Researcher: A histidine on one strand of our target lies against a phenylalanine and a leucine of the starting design, a 75-residue minibinder. The target is the reductase component of p-hydroxyphenylacetate 3-hydroxylase from Pseudomonadota.

Target sequence: MSDPVPERLRAALGRFATGVTIVTARAADGAPVGLTVNSFNSVSLQPPLVLWSLALQSRALPVFQTAAHYAIHVLAADQQALAERFARRDVDRWAQQPWQPSAEGVPLLPGCAAVFECRSRSRYPEGDHVILVGEVLRCRHDEARAPLLYHGGRFYTGLPT

Starting binder: GRSSFIFDLPEDPEDLLEWLEWVLKEGPDDKFYARMVLRAAGTWLEYNKDVPFPGGDDAIRRAREALAEMERLVQ

This is the structural model for those sequences.
Amino acid sequence: MSDPVPERLRAALGRFATGVTIVTARAADGAPVGLTVNSFNSVSLQPPLVLWSLALQSRALPVFQTAAHYAIHVLAADQQALAERFARRDVDRWAQQPWQPSAEGVPLLPGCAAVFECRSRSRYPEGDHVILVGEVLRCRHDEARAPLLYHGGRFYTGLPT
Amino acid sequence: GRSSFIFDLPEDPEDLLEWLEWVLKEGPDDKFYARMVLRAAGTWLEYNKDVPFPGGDDAIRRAREALAEMERLVQ
């Protein structure tokens, strides 16, 4: 049997190093929701837009289909455990996890390299994912915090050349 | 660890079945979402129709049954 196209595609995509983010929102009942993604990218400066994509299989998808606001956290190099926690389905991700609400009530995680507080702007179903475009209402960054990197299924801290 | 967070897709028929059972039993009562799931899961089955999954025939059959039930619910 030849190597399936999704397997070859996933392997090829894994050669593209990315940062690591956690996206958070509130469910309709007020419960905090969050998941680790590495699909984050910039879109526009004027207006200030970012994007990310979310699998249809994700248990968080119904929340993000209706959420008016969410926050995208660029993880720092010392936050690998947090990235792994928010990627698991078999744990209570929020147990003993500190967070503060944004002005819109969105969970904000401490200690990140950057945070983008977003208003949901548009959603584009594409294949087995939804592309979500957010308008950045507020953002901040901390240059003292090196970003967490992801490449080939493994986490790294970057080194300057 | 995971190969890619962006492509957290069903890895095998049992994973697909678990997703579909969740949609039917605990997922949103939302026909628009259900139609997106029908399309995505149907595409997964078609794309993987020639891939051998040892021991997966029962899960594939049950996944197709779950899709048929979901199709009836969205009509």

Modeller: No binding measurements enter into this; every structure and effect is predicted.

Researcher: The first round is Phe7Tyr/Leu9Thr, in the binder's opening loop. Phe7 rests against target Leu13 and His129, and Leu9 against target Asp128 and His129. What is the predicted consequence?

Modeller: Enhanced binding, so this becomes the current lead. Tyr7 contacts target Arg10 and Leu13 and hydrogen-bonds to the Leu13 backbone, while Thr9 stays against Asp128. Binder Trp19 also gains a hydrogen bond to the backbone of target Leu56. The added polar contacts may help, but neither replacement can be credited alone.

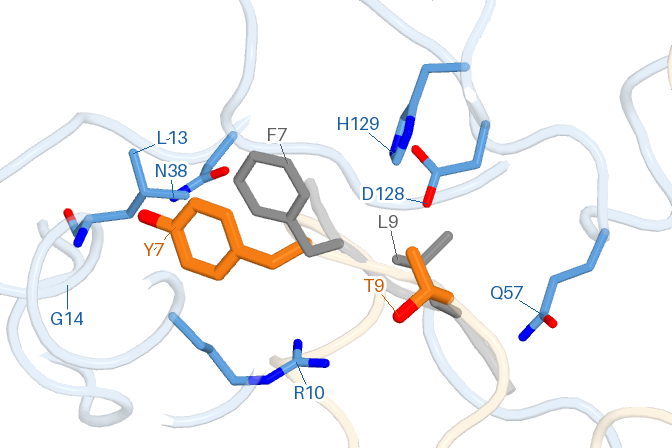
Phe7Tyr/Leu9Thr near target Arg10, Leu13, Asp128 and His129, with old side chains gray, new ones orange and target residues blue. The close-ups each come from a single predicted structure, whose polar contacts are dashed; the text goes by what most predictions agree on, which may be fewer bonds.

Researcher: In that loop, Asp8 touches target Ala55, hydrogen-bonds to Gln57 and forms a salt bridge with Arg89. What does Asp8Gln do to predicted affinity?

Modeller: Nothing meaningful, and the lead stays. Gln8 keeps only the Ala55 contact, which suggests that the aspartate's polar bonds bring little net benefit.

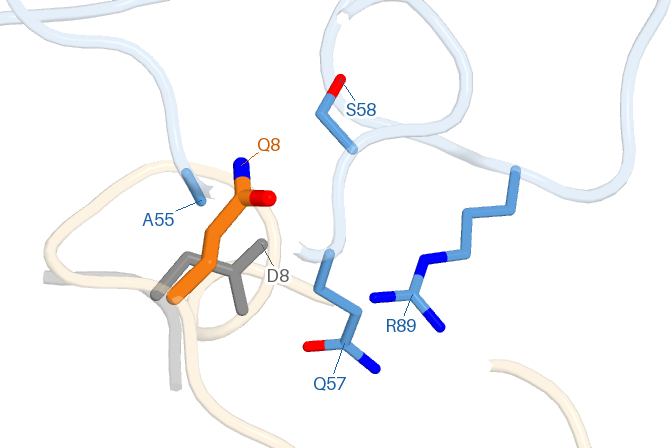
Asp8Gln with target Ala55, Gln57 and Arg89.

Researcher: Trp22, in the binder's first helix, lies against target Arg59 and Pro62. Is Trp22Tyr expected to bind more tightly than the current lead?

Modeller: No, far less tightly, so Trp22 stays. The variant cannot be placed reliably on the target. Perhaps tyrosine's smaller ring cannot cover the arginine and proline as the broad indole does.

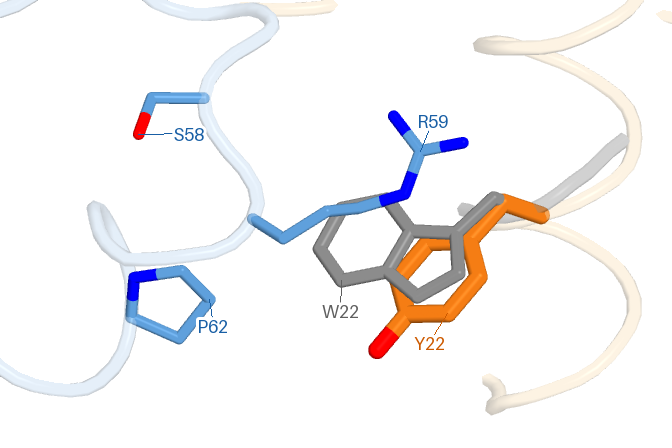
Trp22Tyr laid onto the earlier design's pose, beside target Arg59 and Pro62.

Researcher: Asp15, in the same helix, forms a salt bridge with target Arg89. Does Asp15Thr make the modelled binder less effective?

Modeller: Yes, less effective, and it is set aside. Its bound position is uncertain, but losing the negative charge that pairs with Arg89 is a plausible cause.

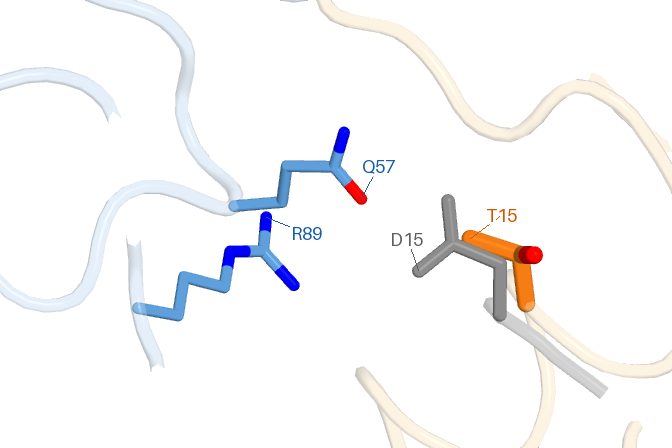
Asp15Thr with target Gln57 and Arg89.

Researcher: Ala40, in the binder's second helix, touches target Asp128. Summarise the predicted effect of Ala40His.

Modeller: Reduced binding, so alanine remains. His40 reaches target Leu56 as well as Asp128, but its ring may crowd a spot better suited to a methyl group.

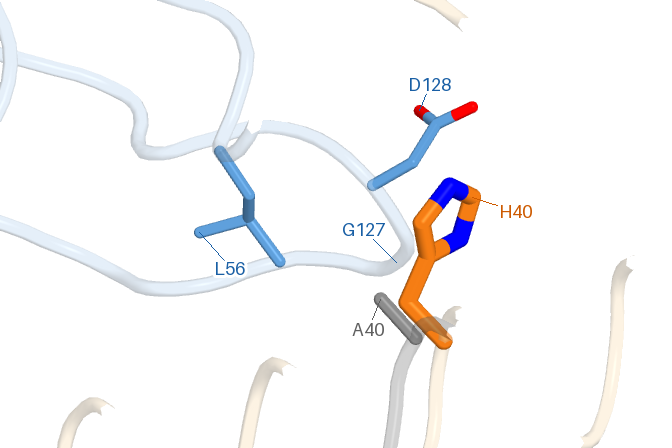
Ala40His with target Leu56, Gly127 and Asp128.

Researcher: Binder loop residue Phe5 sits against target Thr36, Val37 and Ala87, while binder Asp15 pairs with target Arg89. What does Phe5Asp/Asp15Ile do to computed affinity?

Modeller: Lowers it sharply, and neither is kept. No dependable pose emerges. Putting a charge on a largely nonpolar patch and removing a salt bridge could both hurt, and this round cannot separate them.

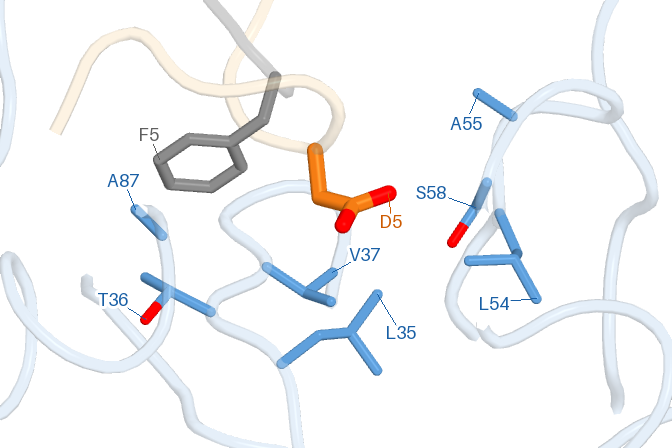
Phe5Asp with target Thr36, Val37 and Ala87.

Researcher: Next along the binder's loop, Ile6 contacts target Asn38 and Tyr150. Is Ile6Phe predicted to bind more tightly than the lead?

Modeller: No, much less tightly, so it is dropped. Its contacts are too uncertain to describe, though a rigid aromatic ring may be too large here.

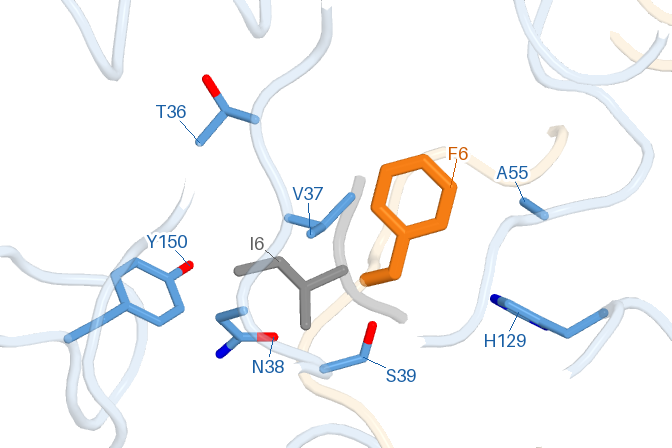
Ile6Phe laid onto the earlier design's pose, near target Asn38, His129 and Tyr150.

Researcher: Ile6Val/Thr9Asp changes that isoleucine and binder Thr9, which touches target Asp128. Is the binder expected to be less effective?

Modeller: No, about equally effective, and the lead is unchanged. Val6 only grazes target Asn38 and Tyr150. Asp9 forms a salt bridge with target Arg10 but sits near the like charge of Asp128, so gains and losses may cancel.

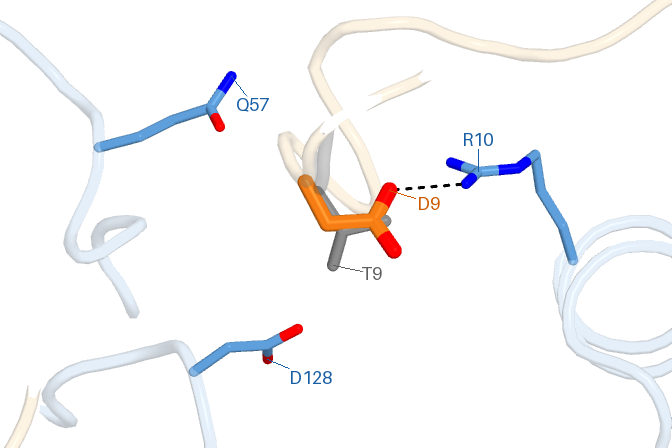
Thr9Asp with target Arg10, Gln57 and Asp128.

Researcher: Phe32, in the binder's second helix, rests on target Pro125. What is the computed consequence of Phe32Val?

Modeller: Enhanced binding, making this the current lead. Val32 has no persistent target contact, but binder Thr9 gains a hydrogen bond to target Asp128, and binder Tyr33 meets target Pro62. Removing the ring may let the rest of the binder settle more closely.

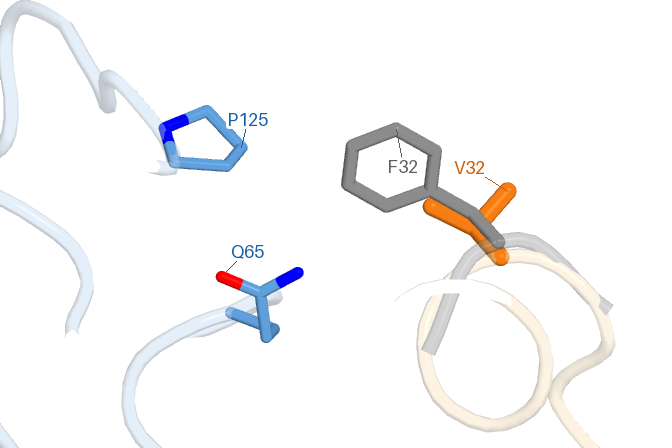
Phe32Val with target Gln65 and Pro125.

Researcher: Binder loop residue Arg2 forms a salt bridge with target Glu84. In this lead, Ile6 makes backbone hydrogen bonds to target Asn38 and His129 and touches Ser39. What does Arg2His/Ile6Tyr do to predicted affinity?

Modeller: Lowers it greatly, so both are discarded. His2 merely brushes target Ala87 and Arg89, Tyr6 lies against target Leu13, and the binder shifts. Its Tyr47 gains contact with target Pro6, but its Asp15 loses a hydrogen bond to target Gln57 and its Tyr33 leaves target Pro62. A ring at position 6 is again suspect, though the lost salt bridge may also matter.

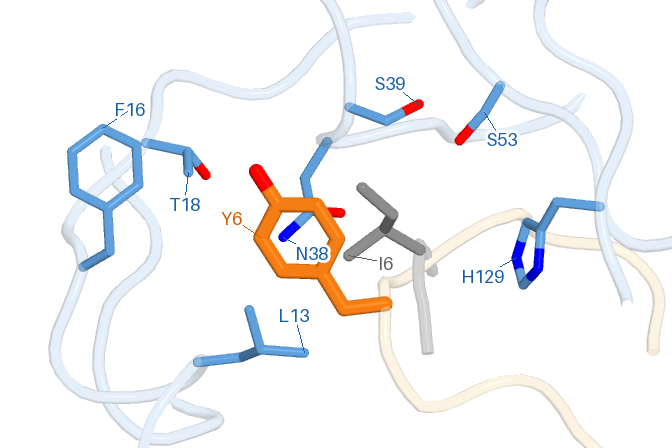
Ile6Tyr with target Leu13, Asn38, Ser39 and His129.

Researcher: Binder Ala40 now only skims target Leu56, Gly127 and Asp128. In this setting, is Ala40His modelled to bind more tightly than the lead?

Modeller: No, less tightly, and it is dropped again. His40 presses against Leu56 and Asp128 as before, consistent with limited room.

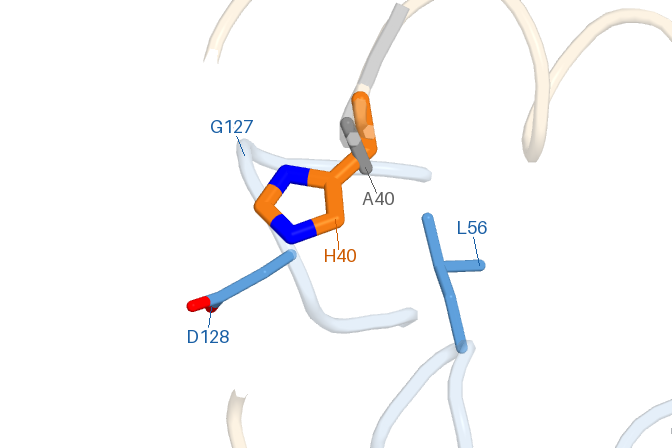
Ala40His beside target Leu56, Gly127 and Asp128.

Researcher: Gly27, in the loop between the binder's first two helices, has no lasting target contact. Does Gly27Gln make predicted binding less effective?

Modeller: No, more effective, and it joins the lead. Gln27 lies against target Pro62, which binder Pro28 no longer does, and binder Tyr7 loses a backbone hydrogen bond to target Arg10. The new side chain may cover the proline well enough to outweigh those losses.

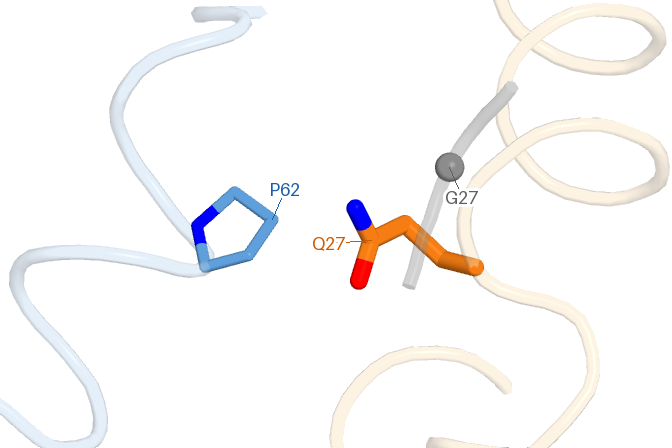
Gly27Gln with target Pro62.

Researcher: Here binder Ala40 lightly touches target Leu56 and Gly127. Summarise the expected effect of Ala40Thr.

Modeller: Reduced binding, so Ala40 stays. Thr40 contacts target Leu56 and Asp128 and hydrogen-bonds to the Gly127 backbone, which does not explain the decline. As with histidine, the extra bulk may cost more than the contacts return.

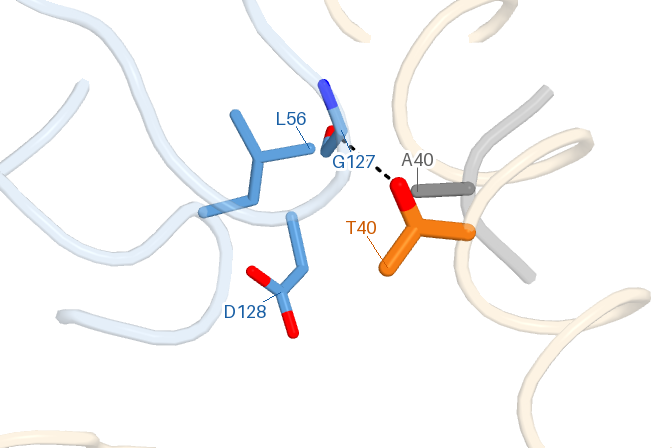
Ala40Thr with target Leu56, Gly127 and Asp128.

Researcher: Gly1, at the binder's tip, makes no consistent target contact. What does Gly1Met do to modelled affinity?

Modeller: It holds steady, and the replacement is not kept. Met1 touches target Glu84, and binder Ala40 meets target Asp128. A contact from a presumably mobile chain end may be worth little.

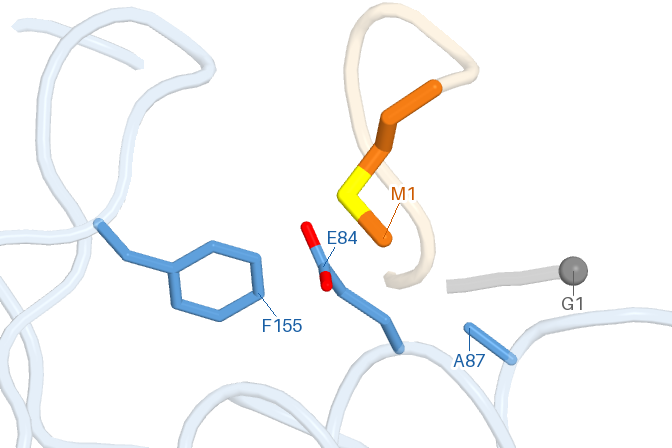
Gly1Met with the old binder laid onto the new pose, near target Glu84, Ala87 and Phe155.

Researcher: In the current lead, Ile6 has no stable target contact, and Asp8 pairs with target Arg89. Is Ile6Ala/Asp8Gln predicted to bind more tightly?

Modeller: Yes, more tightly, and both carry forward. Ala6 grazes target Arg10, Asn38 and Tyr150, while Gln8 brushes target Ala55, Gln57, Ser58, Asp128 and His129. Binder Phe5 gains contact with target Val37, and binder Tyr7 recovers its backbone hydrogen bond to Arg10. Alanine may let these neighbours seat better. Asp8Gln alone is neutral, but in an earlier lead, so the credit stays with the pair.

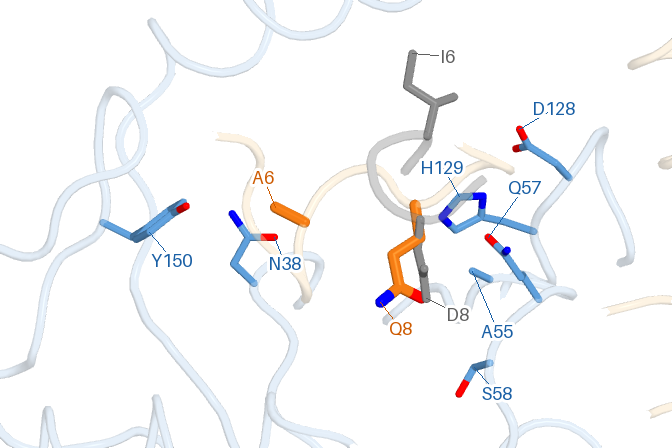
Ile6Ala/Asp8Gln with target Asn38, Ala55, Gln57, His129 and Tyr150.

Researcher: Binder Gln8 has those light contacts, and Thr9 hydrogen-bonds to target Asp128. Is Gln8Glu/Thr9Pro expected to make the binder less effective?

Modeller: Yes, far less effective, so the lead stands. Glu8 makes only faint contact with target Arg10 and Gln57, as does Pro9 with target Gln57 and Asp128, and binder Tyr7 no longer rests against Arg10. Proline removes a hydrogen bond and constrains the loop, while glutamate adds charge near Asp128; either could be responsible.

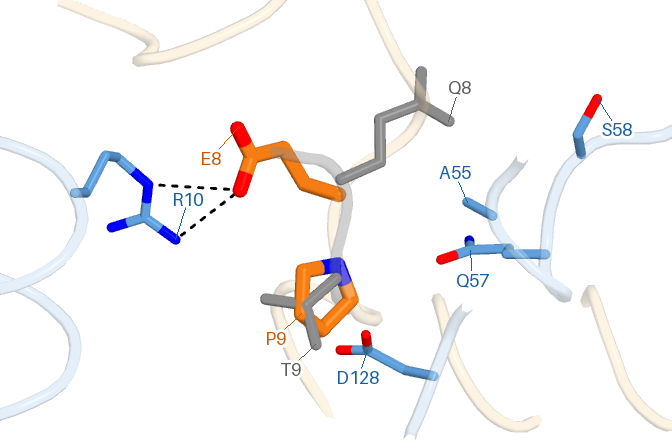
Gln8Glu/Thr9Pro with target Arg10, Gln57 and Asp128.

Researcher: Asp30, in the loop before the binder's second helix, just reaches target Pro62. What is the predicted consequence of Asp30Asn?

Modeller: Enhanced binding, and it enters the lead. Asn30 hydrogen-bonds to target Gln65. A neutral amide can both donate and accept hydrogen bonds, and probably costs less to shield from water than a carboxylate.

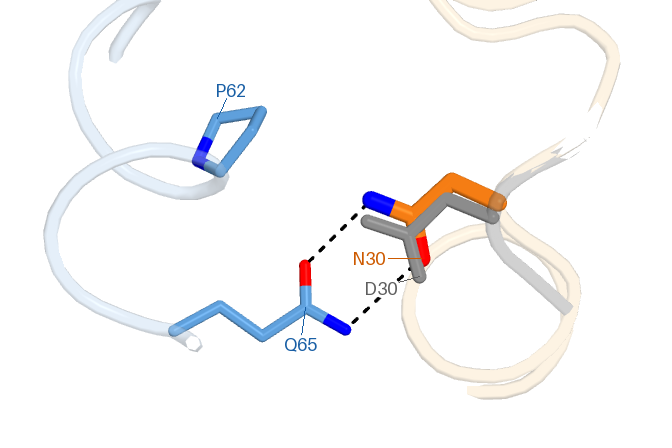
Asp30Asn with target Pro62 and Gln65.

Researcher: Binder Trp22 still covers target Arg59 and Pro62, and Asn30 bonds to target Gln65. What does Trp22Thr/Asn30Ser do to computed affinity?

Modeller: Lowers it steeply, and neither is retained. There is no trustworthy pose to inspect. Harm from losing the indole would fit the Trp22Tyr result, but the shorter serine may also miss Gln65.

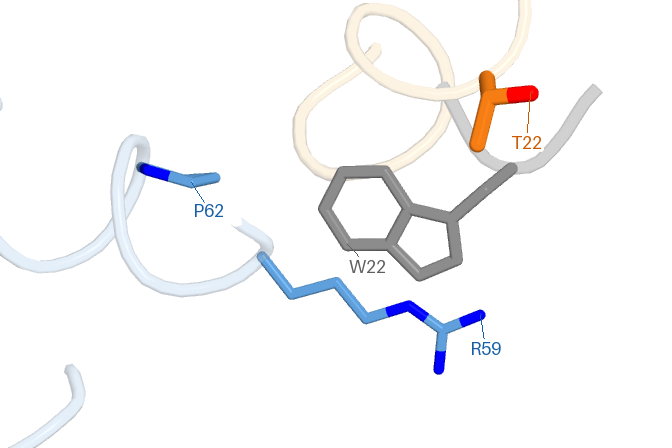
Trp22Thr with target Arg59 and Pro62.

Researcher: Which design ranks best overall?

Modeller: The one carrying Ile6Ala/Phe7Tyr/Asp8Gln/Leu9Thr/Gly27Gln/Asp30Asn/Phe32Val. It is predicted to bind far better than the starting design, and its interface is modelled with confidence.

Its sequence: GRSSFAYQTPEDPEDLLEWLEWVLKEQPDNKVYARMVLRAAGTWLEYNKDVPFPGGDDAIRRAREALAEMERLVQ

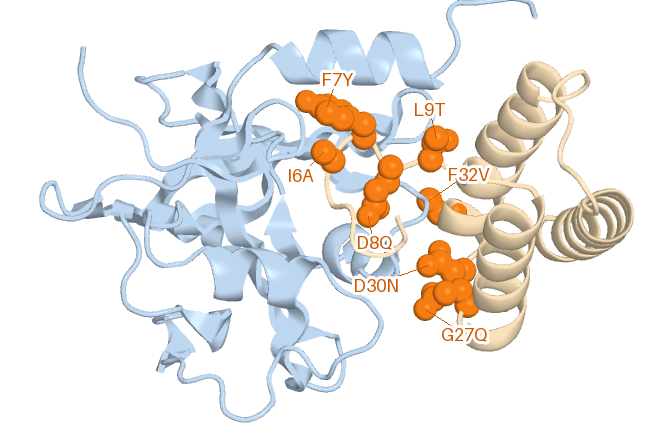
The whole final complex, with the target pale blue, the binder pale orange and side chains that differ from the start as orange spheres.

Researcher: What does this target want from a binder?

Modeller: The predictions favor aromatic anchors in two regions. In the binder's opening loop, Phe5 fills a target patch that includes Val37, Tyr150 and Phe155, and Tyr7 lies against target Arg10 and Leu13. From the binder's helices, Trp19 and Tyr33 hydrogen-bond to the backbone of target Leu56 and join binder Met36 around that leucine, while Trp22 covers target Arg59 and Pro62. Of these anchors, only Trp22 is tested alone, and even tyrosine is a poor substitute.

Around them, the predictions favor neutral polar side chains on the binder: Thr9 by target Asp128, Gln27 by target Pro62 and Asn30 by target Gln65. Binder position 15 does better with aspartate than threonine, while position 8 accepts aspartate or glutamine. Small side chains suit binder positions 6, 32 and 40.

They argue against rings at position 6, enlarging Ala40 and shrinking Trp22. Aspartate at 5, glutamate at 8 and proline at 9 also look risky, though each appears only in a paired replacement. Extra contacts alone do not ensure better predicted binding, and a smaller residue may serve better where it leaves the anchors room to settle.